# Side-chain edits in a minibinder against a RelE/ParE family toxin

The target was a type II toxin-antitoxin system RelE/ParE family toxin from Bacteroidales.

Target sequence: MKVFIDKDVHASIEDFYDIALSIHRALDEQTVINKVNRLYEAMEALGHYARIYPLARLKKEWIEKEYREFICEDFHFAYQIYTLPDGQEIVRIHDACHSLIYHE

Starting binder sequence: SAAGKVAYALYMYGRRRLRGRGASIDLEPLLSRVRGVDPGALRRAAREALREAERVVDAYLESGERDPSKLVAALRELKEIAQKFLREVRELEQ

The two are predicted to dock like this:
């Protein structure tokens, strides 16, 4: 399935690691670059595995919207599978939130 | 590290450009903080890394293909450019 990534997902990843690098002395920039690449690899791979992950169970907004949820590198991603008018199925990733701020 | 911040800025610039955002970069504030290396060699390495990043971005944008596999491939190239820059700076340090 083709995967579409909403702009808010990109922003969530960028904003979190920019802040984390500014305040956490143990976190280095190369580690963040590696983690970001792994997050995008996981989002791309979701097109092959979109049906294996459950509906969201914790975040109210995601539960209400009936999004599916997967986790990679301490990020939680909200997505869903859609059938287009031509019958093509796609994956759209709507939101992302790091575990540290996910339960707040 | 100061060199790590330059590498991160290069990576983030490329990443923002890949998303089609108008982005600009001025590395000089970050480069001026890097100590223990020849300033001319450092700036040559940074300019080369930036040119390489621009080629990655331009190729991705010109392809017209926006699927995630192409985005991931471009991000891997940006990571390699950032890592290469860091290795070159370490080789320049005394």
């Amino acid at each position: 399935m083709k995967v579409f990534i909403d702009k808010d997902v990109h922003a969530s990843i960028e904003d979190f690691y920019d802040i984390a690098l500014s305040i956490h002395r143990a976190l280095d920039e190369q580690t963040v670059i590696n983690k970001v690449n792994r997050l995008y690899e996981a989002m791309e791979a979701l097109g092959h595995y979109a049906r294996i992950y459950p509906l969201a169970r914790l975040k109210k907004e995601w539960i209400e919207k009936e999004y599916r949820e997967f986790i990679c590198e301490d990020f939680h991603f909200a997505y869903q599978i859609y059938t287009l008018p031509d019958g093509q199925e796609i994956v759209r990733i709507h939101d992302a939130c790091h575990s540290l701020i996910y339960h707040e | 590290s100061a060199a790590g911040k330059v590498a991160y800025a290069l990576y983030m610039y490329g990443r923002r450009r890949l998303r089609g955002r108008g982005a600009s970069i001025d590395l000089e504030p970050l480069l001026s903080r890097v100590r223990g290396v020849d300033p001319g060699a450092l700036r040559r390495a940074a300019r080369e890394a930036l040119r390489e990043a621009e080629r990655v971005v331009d190729a991705y944008l010109e392809s017209g293909e926006r699927d995630p596999s192409k985005l991931v491939a471009a991000l891997r190239e940006l990571k390699e450019i950032a890592q290469k820059f860091l290795r070159e700076v370490r080789e320049l340090e005394q």

All structures and binding effects here are model predictions, and experiments might show something different.

## K79->Y

The edit put tyrosine in place of binder K79, which lay in helix 4 against target I33, N34 and N37. According to the structural model, K79->Y sharply decreased binding relative to the starting design. The variant could not be placed reliably on the target, so I can only suggest that a rigid ring fitted poorly where flexible lysine had lain.

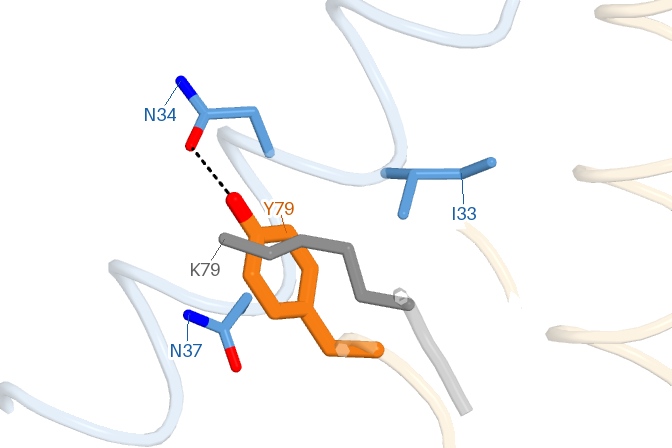
K79->Y beside target I33, N34 and N37, with the old side chain gray, the new one orange and target residues blue. Here and below, any dashes link polar atoms that lie close in one sampled model; some don't hold up in repeat predictions, and the text doesn't count them.

## R76->L

Binder R76, in helix 4, rested on target E41 and formed a salt bridge with it. With R76->L, predicted affinity worsened greatly. No dependable pose emerged, but leucine cannot pair with a carboxylate, and losing that pairing was the likely cost.

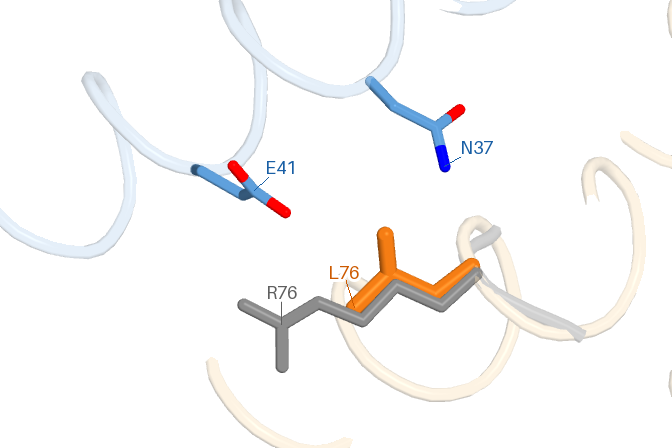
R76->L, overlaid on the earlier pose, with target N37 and E41.

## L71->R

Binder L71, also in helix 4, leaned on target Y40. After L71->R, the binder was predicted to bind far worse. Its position on the target was uncertain; a long, charged side chain was probably a poor substitute for a compact hydrophobic contact with the ring.

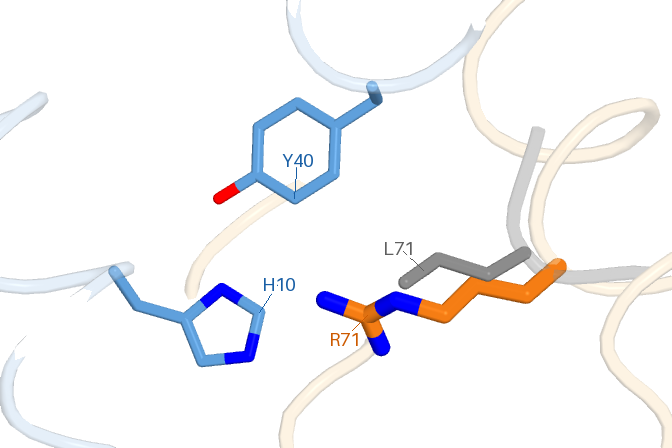
L71->R, overlaid on the earlier pose, with target H10 and Y40.

## P68->A

Binder P68 sat at the start of helix 4, touching target V3 and E44. The P68->A variant was much the stronger binder in the prediction and became the running best.

A68 kept those contacts, reached target I5 and made a backbone-to-backbone hydrogen bond with V3, in a target strand. Proline lacks an amide hydrogen, so alanine plausibly helped by supplying the missing donor. Elsewhere, binder R15, R16 and D67 gained packing against target V36, E14 and K2, respectively.

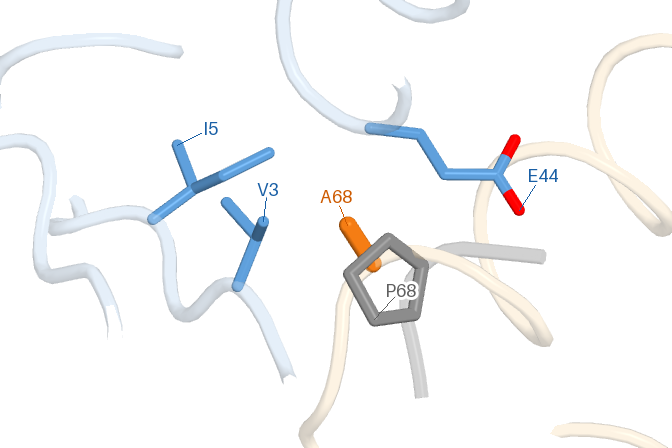
P68->A with target V3, I5 and E44.

## R15->E

In helix 1, binder R15 formed a salt bridge with target E14, hydrogen-bonded to Y40 and the H10 backbone, and lay against V36 and Y40. The model indicated that R15->E greatly decreased binding. It gave no trustworthy pose, though repulsion between the new carboxylate and target E14 would be a reasonable explanation.

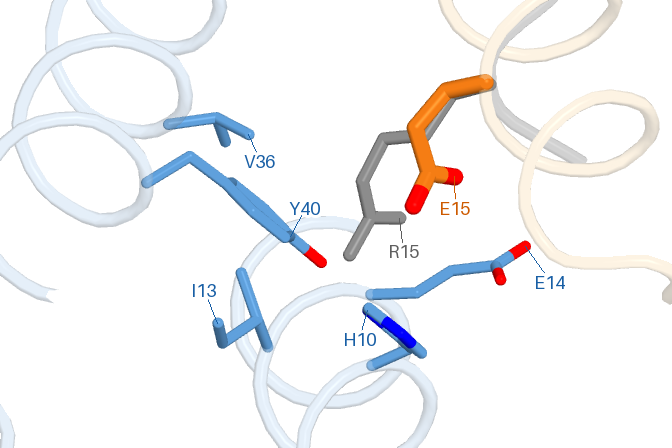
R15->E, overlaid on the earlier pose, with target H10, I13, E14, V36 and Y40.

## V72->N

Binder V72, in helix 4, nestled among target Y40, E41 and E44. With V72->N, computed affinity worsened. N72 hydrogen-bonded to E44 but gave up valine's packing, and binder R76 lost both its packing and its salt bridge with target E41. The new polar contact apparently did not repay those losses.

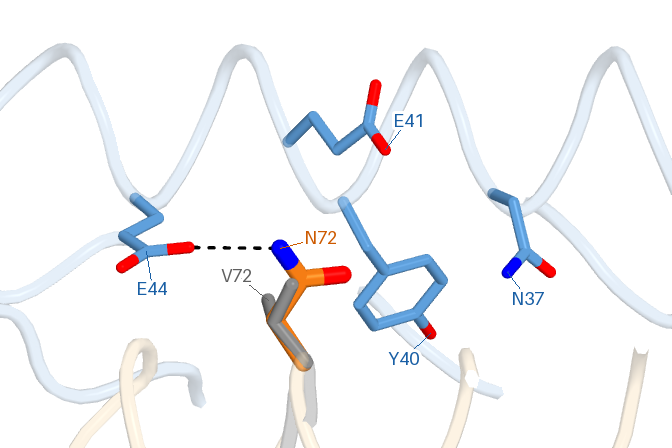
V72->N with target N37, Y40, E41 and E44.

## L75->I

Binder L75, a turn further along, touched target Y40 and had a backbone hydrogen bond with target N37. After L75->I, the binder was expected to bind about as well as before, and the edit was not kept.

I75 still met Y40 but lacked the hydrogen bond. Binder Q83 gained a hydrogen bond to target N34, while binder R15 and A68 shed some contacts. These shifts may have offset one another or mattered little.

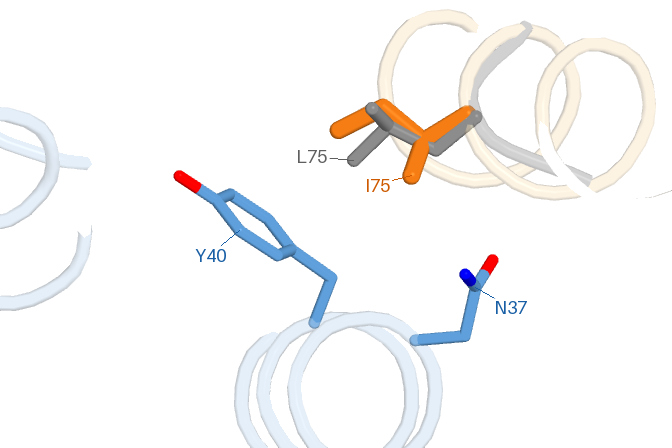
L75->I with target N37 and Y40.

## V72->P

This edit put proline at binder position 72, where valine contacted target Y40, E41 and E44. Built from the running best, the variant was modelled as much the weaker binder.

P72 retained E41 and E44 but lost Y40, and binder D67, A68 and R76 stopped packing against target F4, E44 and E41, respectively. Proline probably distorted helix 4, which would explain why the losses spread.

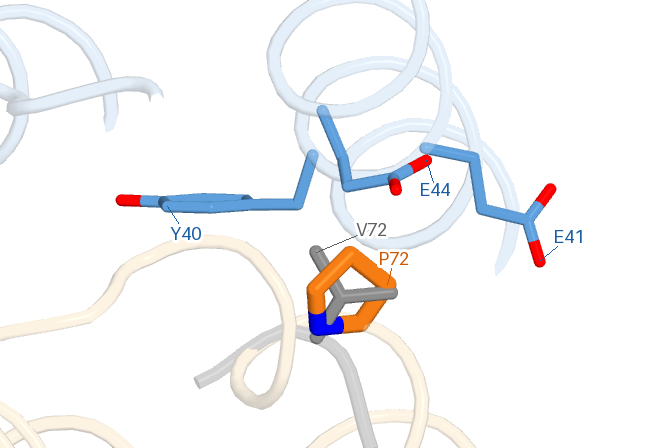
V72->P with target Y40, E41 and E44.

## Y11->Q

Binder Y11, in helix 1, covered target I33, V36 and N37 and hydrogen-bonded to N37. According to the model, Y11->Q decreased binding by a wide margin.

Q11 touched only I33. Binder Y8 lost target V32, and binder R15 lost its hydrogen bonds to target H10 and Y40, although binder S69 gained one to target E44. The ring seemed both to cover a hydrophobic patch and to keep its neighbours seated.

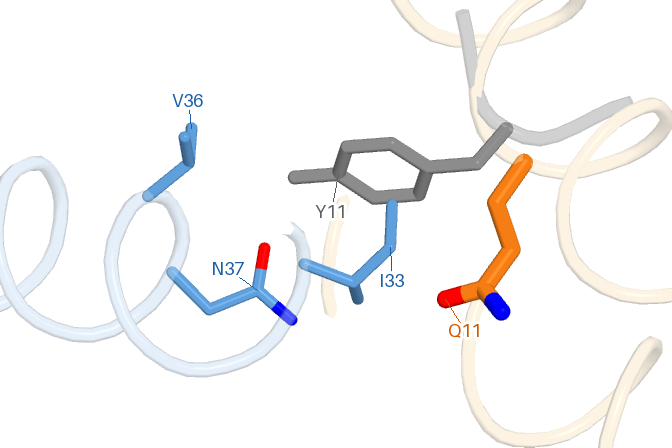
Y11->Q with target I33, V36 and N37.

## D67->E

Binder D67, in the loop before helix 4, lay against target K2 and F4. With D67->E, predicted affinity was maintained, and the running best stood. Glutamate touched the same residues, so its extra length appeared to offer nothing.

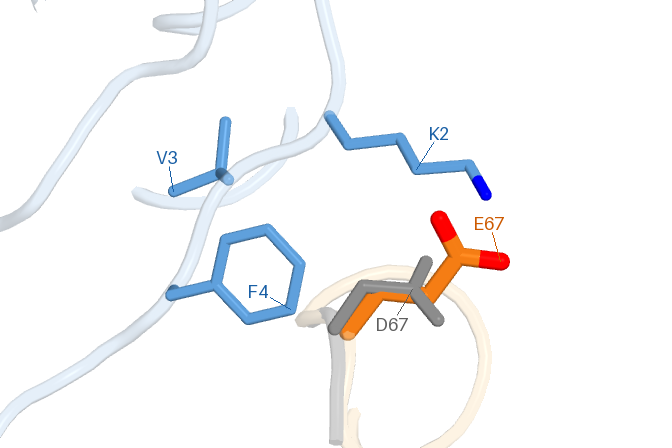
D67->E with target K2, V3 and F4.

## D67->S

Serine next replaced the same binder aspartate, removing the charge beside target K2 and F4. The binder ended up with about the same computed binding, and D67 stayed.

S67 preserved both contacts, binder E65 gained a salt bridge with target K2, and binder R15 slipped off target V36. An acid at position 67 seemed dispensable, perhaps because E65 could stand in.

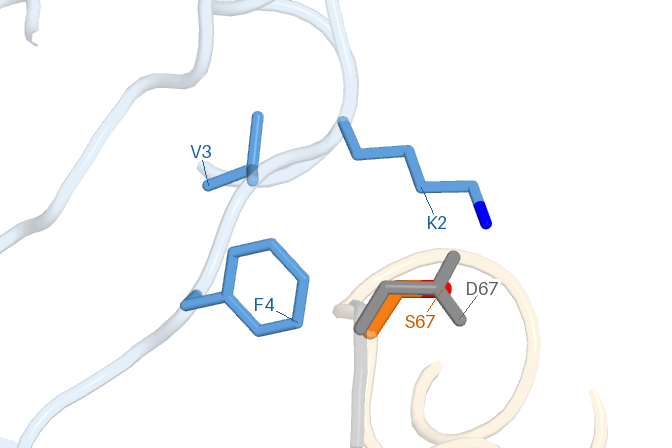
D67->S with target K2, V3 and F4.

## V72->A

This edit trimmed the binder valine that sat among target Y40, E41 and E44. The variant was predicted to be a weaker binder than the running best.

A72 reached Y40 and E44 but not E41, and binder R76 and R15 lost packing against target E41 and V36, respectively. Every replacement at 72 had loosened R76, suggesting that valine both filled space and supported that arginine.

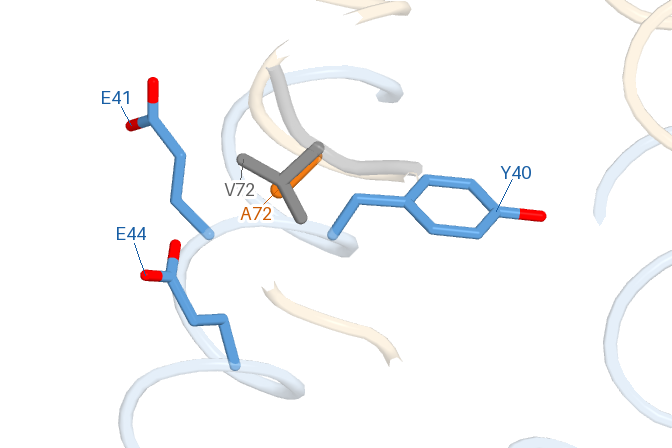
V72->A with target Y40, E41 and E44.

## R90->P

Binder R90, near the end of helix 4, had no persistent contact with the target. In the model, R90->P left binding essentially unaffected, and it was not carried forward. P90 made no lasting contact either. Unlike position 72, this site was presumably remote enough to tolerate a helix breaker.

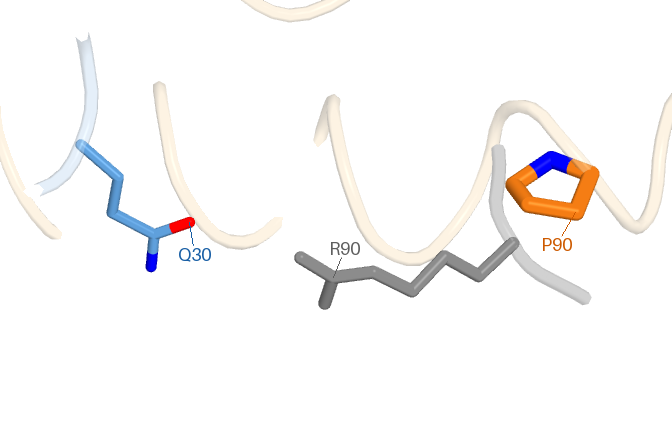
R90->P with target Q30.

## R15->F

Phenylalanine replaced binder R15, which had polar links to target H10, E14 and Y40 and lay against V36 and Y40. Predicted affinity improved, and this variant, still carrying P68->A, became the running best.

F15 packed against target H10 and Y40, with no salt bridge or hydrogen bonds. Those rings apparently suited an aromatic partner better. The large loss with glutamate was therefore unlikely to reflect the missing salt bridge alone; its negative charge and poorer packing were likelier causes.

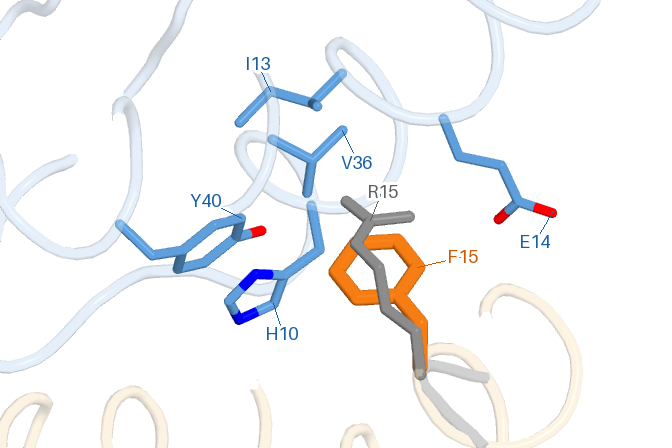
R15->F with target H10, I13, E14, V36 and Y40.

## L75->M

Methionine replaced binder L75, the helix 4 contact with target Y40 and N37. The binder was predicted to bind about as well as before, so leucine remained. M75 kept the Y40 packing and the backbone hydrogen bond with N37. Together with isoleucine, it suggested that several similarly sized hydrophobic residues could serve here.

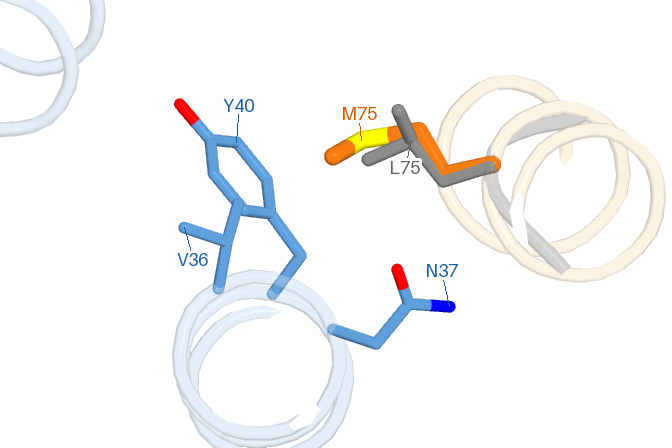
L75->M with target V36, N37 and Y40.

## S69->D

Binder S69, early in helix 4, touched target E44. The S69->D variant was modelled as neither stronger nor weaker than the running best and was not kept. D69 still touched E44, and the contacts did not explain why the neighbouring acids carried no evident penalty.

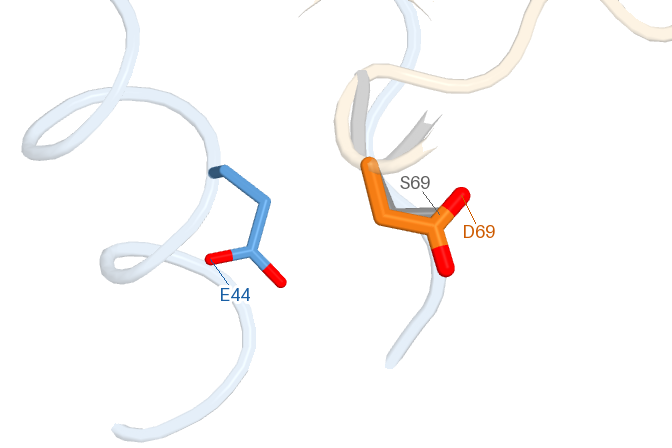
S69->D with target E44.

## The overall best: P68->A/R15->F

The best design carried P68->A/R15->F. It was predicted to bind far better than the start, with a confidently modelled interface.

Final binder sequence: SAAGKVAYALYMYGFRRLRGRGASIDLEPLLSRVRGVDPGALRRAAREALREAERVVDAYLESGERDASKLVAALRELKEIAQKFLREVRELEQ

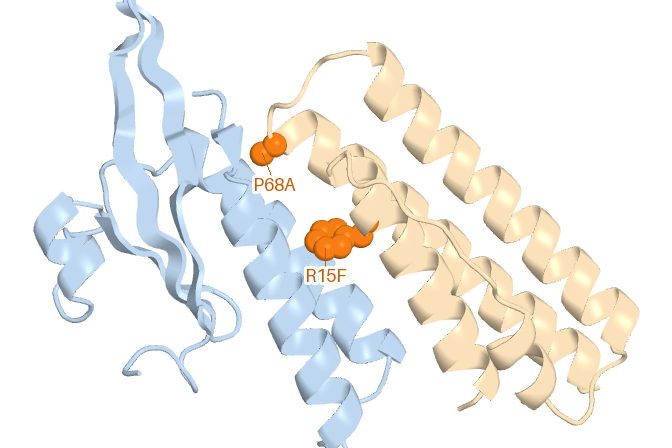
The whole final complex, with the target pale blue, the binder pale orange and the side chains of P68->A/R15->F as orange spheres.

## What this target wants from a binder

The predictions favored an interface carried by binder helices 1 and 4. Helix 1 did best with aromatic side chains: Y11 over target I33 and V36, and F15 against target H10 and Y40. Binder Y8 also covered hydrophobic surface, while binder K5, R16, R19 and loop residue R21 paired with acids among target E14, D18 and E29, though none of these positions was edited.

On helix 4, the predictions favored alanine at 68, with its backbone amide free to meet target V3. They also favored hydrophobic side chains around target Y40: leucine at 71, valine at 72, and leucine, isoleucine or methionine at 75. Binder R76 suited target E41, and flexible K79 suited target I33, N34 and N37. Binder positions 67, 69 and 90 tolerated the replacements tried.

The predictions argued against an acid at binder position 15, glutamine at 11, proline at 68 or 72, a smaller or polar residue at 72, arginine at 71, leucine at 76 and tyrosine at 79.